Target, a Bacteroidota thioesterase (possibly a single domain of it): MISFIKQVEVRWSDMDPNFHLRHSVYYDWGAYLRLSFLSEHALTPAVMQQLHFGPILFREECVFKREIVFGDIVTVDVAVSKSRRDMSRWSMVHQVWKNKDTLSAVITVDGAWLDTRIRKLAVPPPNIQSVFEIIPKTENFEWTD

Starting design, a 93-residue minibinder: SDDFDEAFLSLNFGMNMSARELKDKLRAKGVDEDRIEDLAERRESILRRVRESFEDGRGRRPLDDDLTDEYLDLIDEFLDVLGDDDDFARFHF

Folding the sequences together gives this model.
């Protein structure tokens, strides 16, 4: 798969007093893309709970380039930009496009995996690794180890 | 103009609370004052460098790998002490 992209709903209630999309909505769209990919590859929240592993984000950032207003057609993608080979820590990028031709925002997230039995950061098990490794990579992807 | 190169940074796992709130949580778990001060100083150093990296890159650069190692080590130490605290241990997918 070269890319994973979803159209997202722009709701009037998502707007701030200046009629622009609230910044927190961008992070919610990022989470939606990440969870959607995992769930479509059978790594649902229920499965992750049964495995006692879950992804965590320790840093999120967003660069806003063009404002989104009500009525815009918005798509969001996901790709891995950095990872350790054991996938214990990683970075992902989401591009937010409006009206097919305008890059509106770039979201970067840094994450790891939590073993919820011992409550420590850990290397994910092979069945999580097999799903993670098929997430699209950015053109400038790099291994951190 | 509607064209913004504005950027925001969001942090988690004990990095999104005040130093006072963090220290109070650590004390409530029985951590001795020397360790509390050490953890708080490391947190402030990491926060400063993460914010500087964000500002210097204007949100366009990944975090430095050595700084990421320090950050994750601190998160693991916070999890060791605060992992059963509902306010601290919330997942963020």
């Amino acid at each position: 798969m070269i890319s994973f992209i979803k159209q997202v709903e722009v709701r009037w209630s998502d707007m701030d007093p200046n009629f622009h999309l609230r910044h927190s909505v961008y992070y919610d769209w990022g989470a939606y893309l990440r969870l959607s990919f995992l769930s479509e590859h059978a790594l649902t929240p229920a499965v992750m709970q049964q495995l006692h592993f879950g992804p965590i984000l320790f840093r999120e950032e967003c660069v806003f380039k063009r404002e989104i207003v009500f009525g815009d057609i918005v798509t969001v993608d996901v790709a891995v930009s950095k990872s350790r080979r054991d996938m214990s820590r990683w970075s992902m990028v989401h591009q937010v496009w409006k009206n097919k031709d305008t890059l509106s925002a770039v979201i970067t997230v840094d994450g790891a995996w939590l073993d919820t039995r011992i409550r420590k950061l850990a290397v994910p098990p092979p069945n999580i690794q097999s799903v993670f490794e098929i997430i699209p990579k950015t053109e400038n992807f790099e291994w951190t180890d | 103009s509607d064209d913004f190169d504005e950027a925001f940074l969001s942090l988690n796992f004990g990095m999104n609370m005040s130093a006072r709130e963090l220290k109070d949580k650590l004390r409530a778990k029985g951590v001795d004052e020397d360790r509390i001060e050490d953890l708080a100083e490391r947190r402030e150093s990491i926060l400063r460098r993460v914010r500087e990296s964000f500002e210097d890159g204007r949100g366009r650069r990944p975090l430095d790998d050595d700084l990421t190692d320090e950050y994750l080590d601190l998160i693991d130490e916070f999890l060791d002490v605060l992992g059963d605290d509902d306010d601290f241990a919330r997942f963020h997918f």

The site centers on the target strand running through I56, F58, E60 and F64. The binder's first strand pairs with it, the third helix covers target F58, R89 and L121, and the C-terminal tail lies by target P55. Every structure and binding outcome here is computed, not measured. Mutations always refer to the binder.

H92S+F93Y is predicted to boost binding and becomes the running best. In the tail, S92 gives up histidine's hydrogen bond to target E60 and bonds with the backbone of target P55 and L57. Where F93 met only target P55, Y93 also reaches L35, P45 and M48, and its backbone bonds to target R34. Binder F91 gains target M48 and Q49. The tail seems to settle more fully onto a mostly nonpolar patch, though neither mutation can be credited alone.

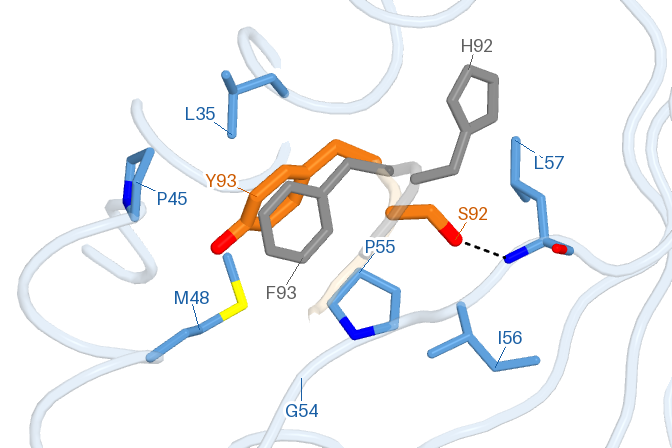
H92S+F93Y near target L35, P45, M48 and P55, with old side chains gray, new ones orange and target residues blue. Dashes in these pictures mark polar contacts in a single prediction; the text goes by what most predictions agree on, which may be fewer bonds.

D65Q leaves predicted binding about the same and is not kept. On the third helix, aspartate only grazes target R89 and T144, and glutamine grazes R89 alone, so the lost charge was probably contributing little.

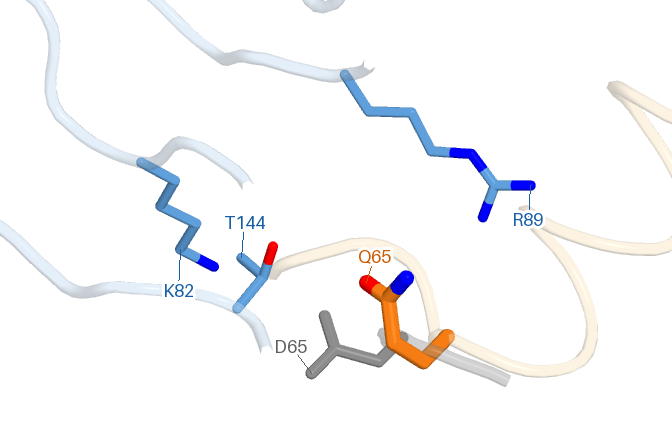
D65Q beside target K82, R89 and T144.

G59L+P62T+D76I is predicted to diminish binding sharply and is dropped. Binder loop position 59 stays marginal to target E61, while T62 loses proline's contact with target K82. On the third helix, I76 still touches target L121 but cannot make aspartate's hydrogen bond to its backbone. The salt bridge from binder D69 to target R89 also goes. The loop and helix may have loosened, but the mutations' effects cannot be separated.

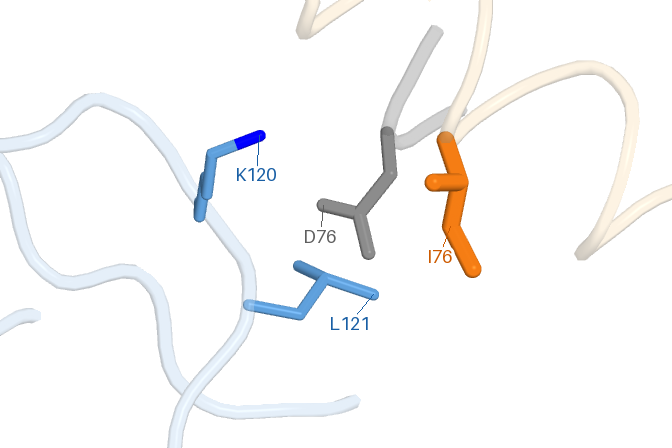
D76I beside target K120 and L121.

With S1K+N12M, predicted binding is greatly diminished, and the running best stands. The mutant cannot be placed reliably on the target. Binder S1 had no lasting contact, whereas N12, just past the first strand, hydrogen-bonded to the backbone of target L57. Methionine lacks the amide for that job, making it the likelier cause.

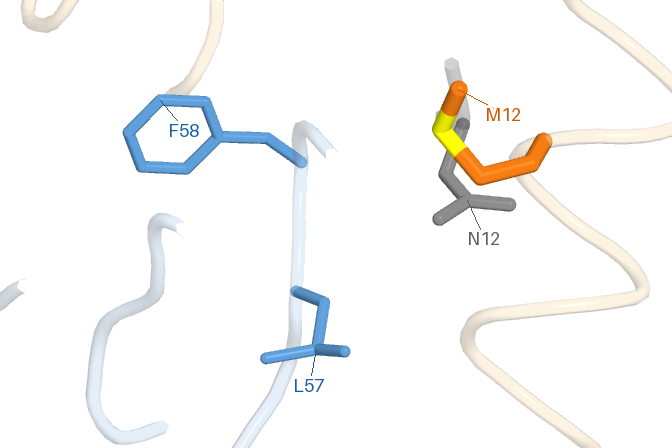
N12M beside target L57 and F58.

G59A makes no appreciable difference to predicted binding and is set aside. The loop glycine only skims target E61 and alanine finds no stable partner, as fits a peripheral position.

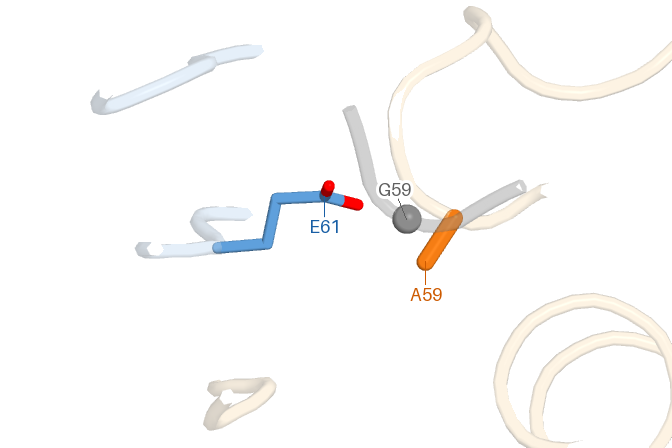
G59A near target E61.

F8L+L79A is expected to diminish binding severely and is discarded. No dependable complex emerges, leaving only the old contacts as evidence. On the binder strand, F8 lay against target H23 and F64, and on the third helix, L79 met target L114, K120 and L121. Shrinking both plausibly weakens separate nonpolar patches at once, without showing that either original residue is essential.

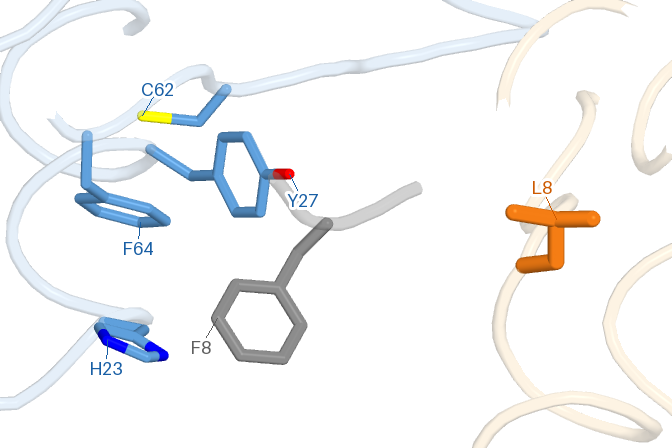
F8L laid onto the earlier design's pose, with target H23, Y27, C62 and F64.

A boost in binding is predicted for E6N, which joins the running best. At the start of the binder strand, both residues pair with the backbone of target F64 and rest against that residue. The contacts do not explain the gain.

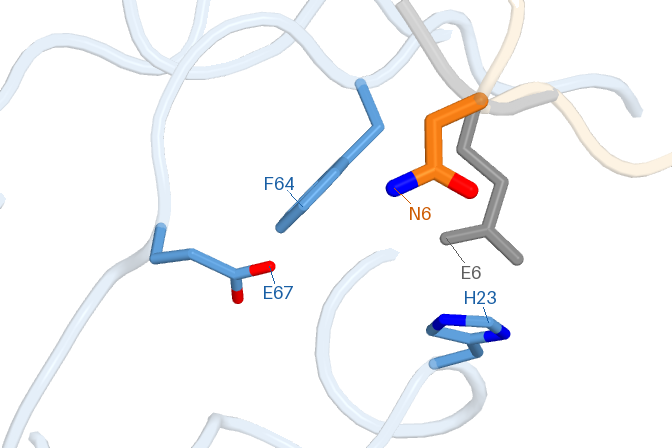
E6N beside target H23, F64 and E67.

F54L+L72R+L79V greatly diminishes predicted binding and is rejected. The mutant's placement is uncertain. Previously, F54 on the second helix touched target E61, L72 sat among target F58, R89 and L121, and L79 met target L114 and R119 through L121. Arginine would bring positive charge into a largely greasy spot beside target R89, and valine has less reach and suits a helix less well. Any of the mutations could contribute.

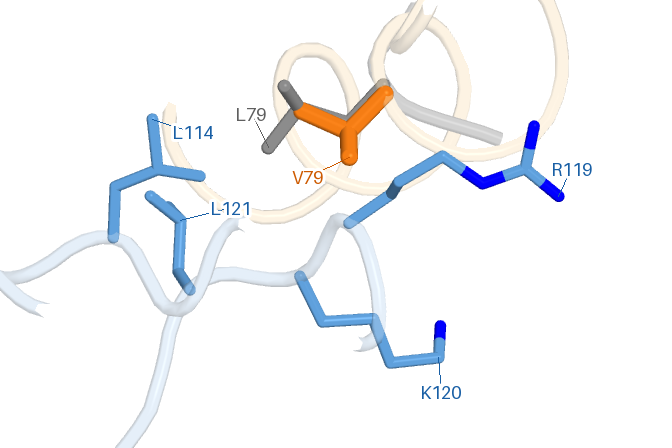
L79V laid onto the earlier design's pose, with target L114, R119, K120 and L121.

For D5P, predicted binding holds level, so D5 stays. Neither residue keeps a target contact from this N-terminal loop, which may be why proline's rigid backbone is tolerated.

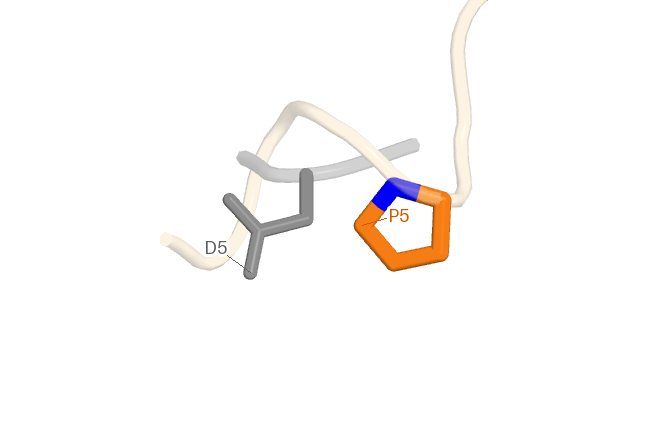
D5P, with the old binder laid onto the new pose and no target residue close enough to draw.

L63F+R90Y is predicted to diminish binding by a wide margin and is not adopted. In the loop before the third helix, F63 adds target F58 to leucine's contact with R59. In the tail, Y90 is as marginal as the arginine was. Elsewhere, binder N12, L79 and F91 lose packing against target F58, R119 and H52, respectively. The new rings may disturb the wider fit, although neither is tested alone.

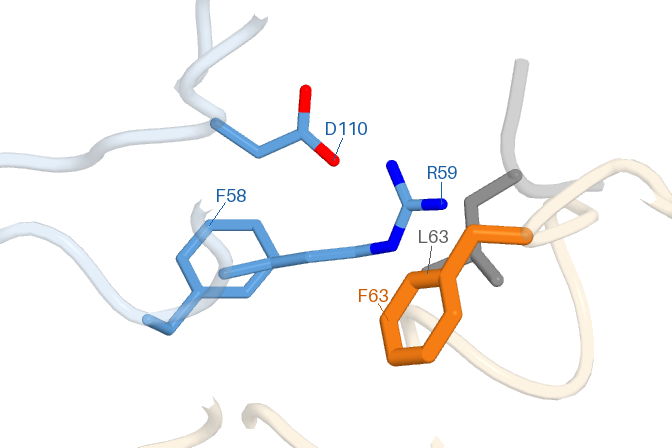
L63F beside target F58, R59 and D110.

T68S is roughly neutral for predicted binding, and the running best is unchanged. On the third helix, serine keeps target F58 but loses R89, suggesting that threonine's methyl group is dispensable.

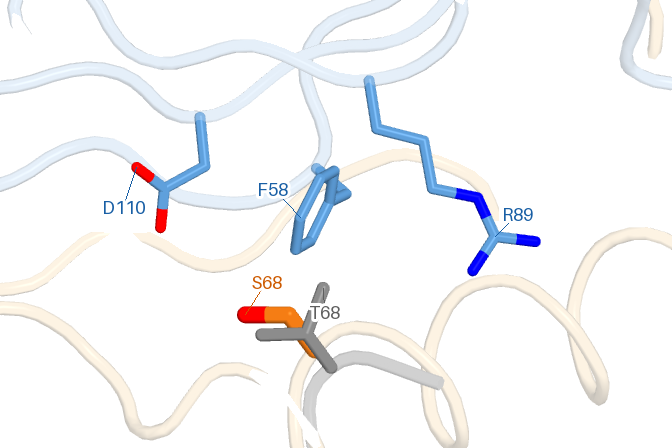
T68S beside target F58, R89 and D110.

T68F also leaves predicted binding about where it was and is passed over. The ring retains target F58 and R89 and adds D110. With smaller and larger residues faring alike, size appears to matter little here.

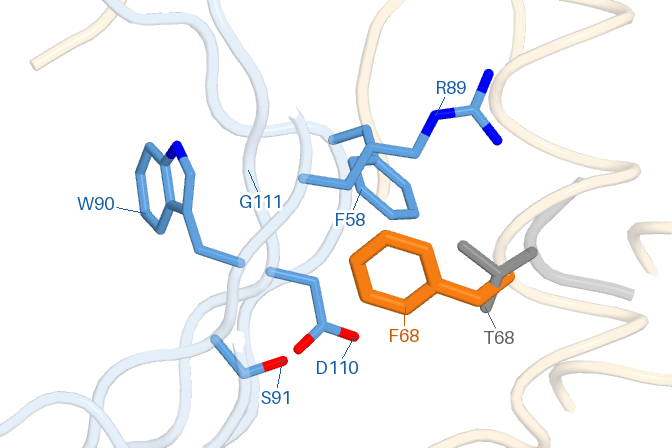
T68F among target F58, R89, W90 and D110.

S10N+D65N+T68S is predicted to boost binding, and all three mutations are carried forward. On the binder strand, N10 keeps serine's backbone pairing with target E60 and adds a side-chain hydrogen bond to it. N65 hydrogen-bonds to target K82 and E142 and leans on T144, where aspartate made only glancing contact. Its amide can both donate and accept, which suits these oppositely charged partners. S68 largely withdraws from the target. Since T68S alone was neutral, one or both asparagines probably supply the gain. The earlier D65Q made no such bonds, so length may matter too.

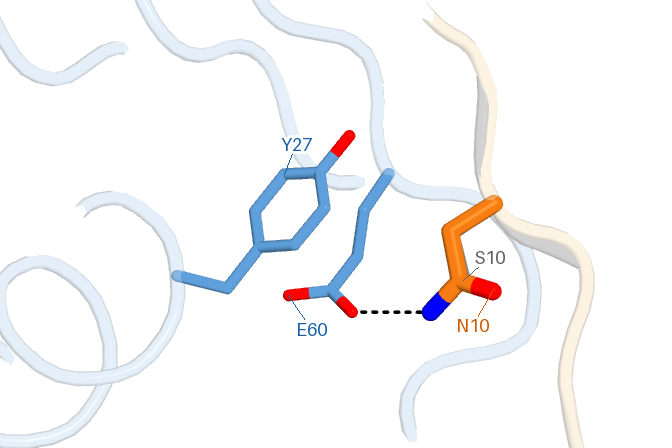
S10N beside target Y27 and E60.

F8T boosts predicted binding and enters the running best. Threonine gives up the ring's packing against target H23, Y27 and C62, but keeps the backbone bonds and the contact with target F64, while its hydroxyl bonds to target Y27. That bond and threonine's preference for strands may outweigh the lost surface. The ring is evidently dispensable, so the F8L+L79A result more likely reflects L79A or a poor fit specific to leucine.

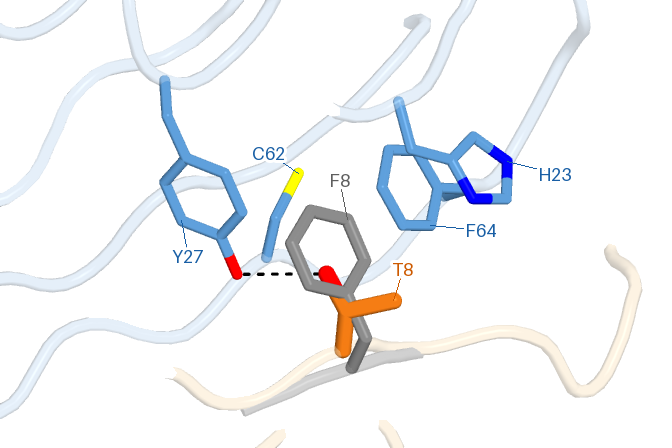
F8T beside target H23, Y27, C62 and F64.

F13L is predicted to diminish binding, so F13 remains. Both residues touch target I56 from the loop after the strand. Elsewhere, binder I75 loses target F58 while binder D69 gains a salt bridge to target R84. The larger ring may support the nonpolar packing nearby, but the direct contacts do not settle this.

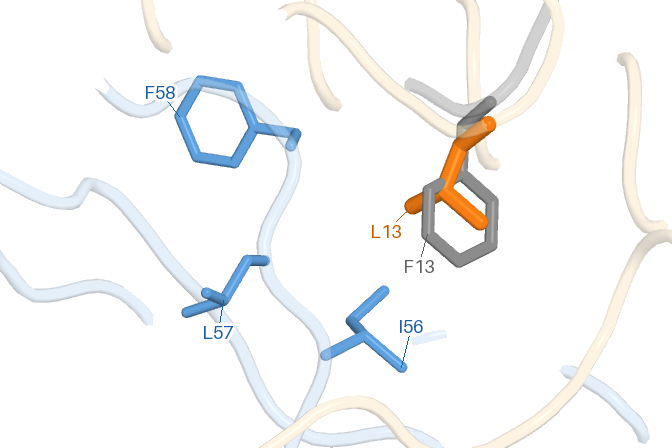
F13L beside target I56, L57 and F58.

With A89L, predicted binding scarcely moves, and alanine is retained. Either residue only brushes target L114 from the tail, and the gains and losses elsewhere seem to cancel.

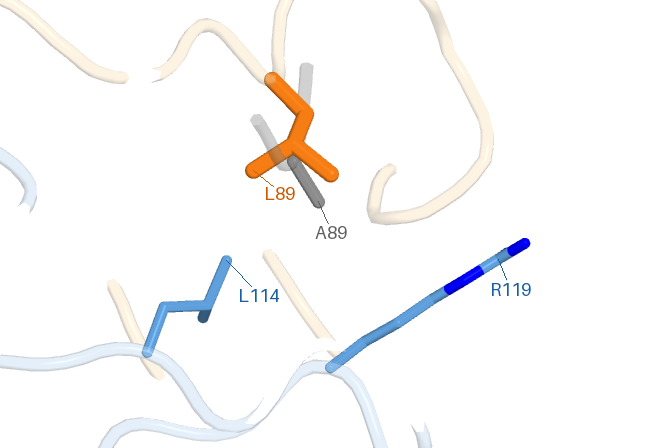
A89L near target L114 and R119.

D76N has no clear effect on predicted binding and is left out. Asparagine preserves both the packing against target L121 and the hydrogen bond to its backbone. The charge therefore looks unnecessary. The bond may matter, though D76I removed it only alongside other mutations.

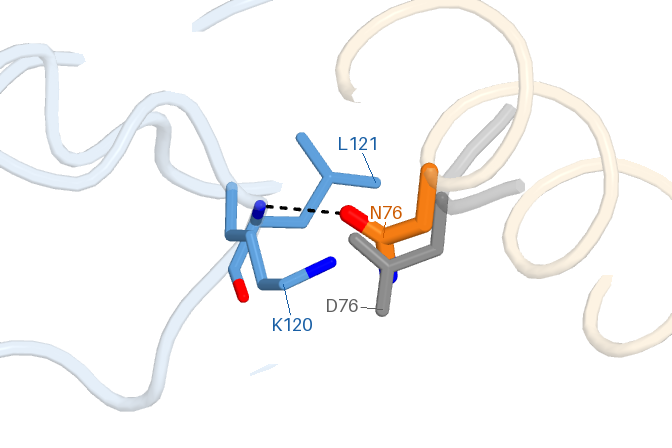
D76N beside target K120 and L121.

The best design overall carries E6N+F8T+S10N+D65N+T68S+H92S+F93Y and is predicted to bind far better than the start, with a confidently modelled interface. Its sequence is: SDDFDNATLNLNFGMNMSARELKDKLRAKGVDEDRIEDLAERRESILRRVRESFEDGRGRRPLDNDLSDEYLDLIDEFLDVLGDDDDFARFSY

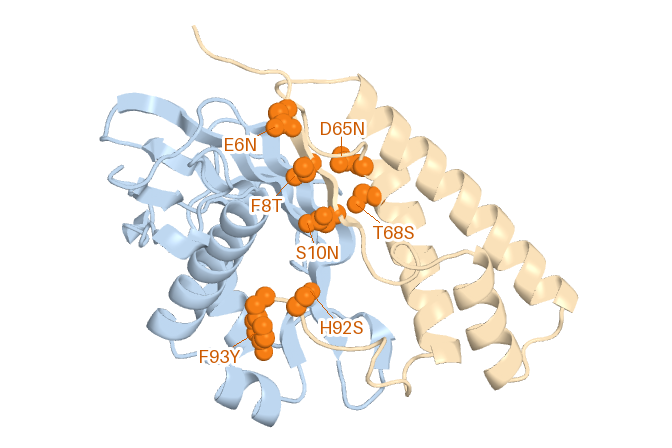
The whole final complex, with the target pale blue, the binder pale orange and side chains that differ from the start as orange spheres.

The predictions favor a binder that pairs its backbone along target F58 to F64, using binder positions 6 to 12. Compact polar side chains suit this stretch: asparagine at 6, threonine at 8 for target Y27, and asparagines at 10 and 12 for target E60 and the L57 backbone. At binder position 13, against target I56, phenylalanine is preferred to leucine.

On the third helix, they favor nonpolar bulk from Y71, L72, I75 and L79 over target F58, L114 and L121. Polar residues border this patch, with binder N65 meeting target K82 and E142, binder D69 and D73 pairing with target R89, and aspartate or asparagine at 76 bonding to the target L121 backbone. The favored tail has a serine bonding to the target backbone between aromatic F91 and Y93, which cover the surface around target M48.

The substitutions tried singly at binder positions 5, 59, 68 and 89 change little. The changes to avoid, though seen only in combined mutants, are shrinking binder L79, placing positive charge at 72, removing the hydrogen-bonding groups at 12 or 76, replacing P62, and adding rings at 63 and 90.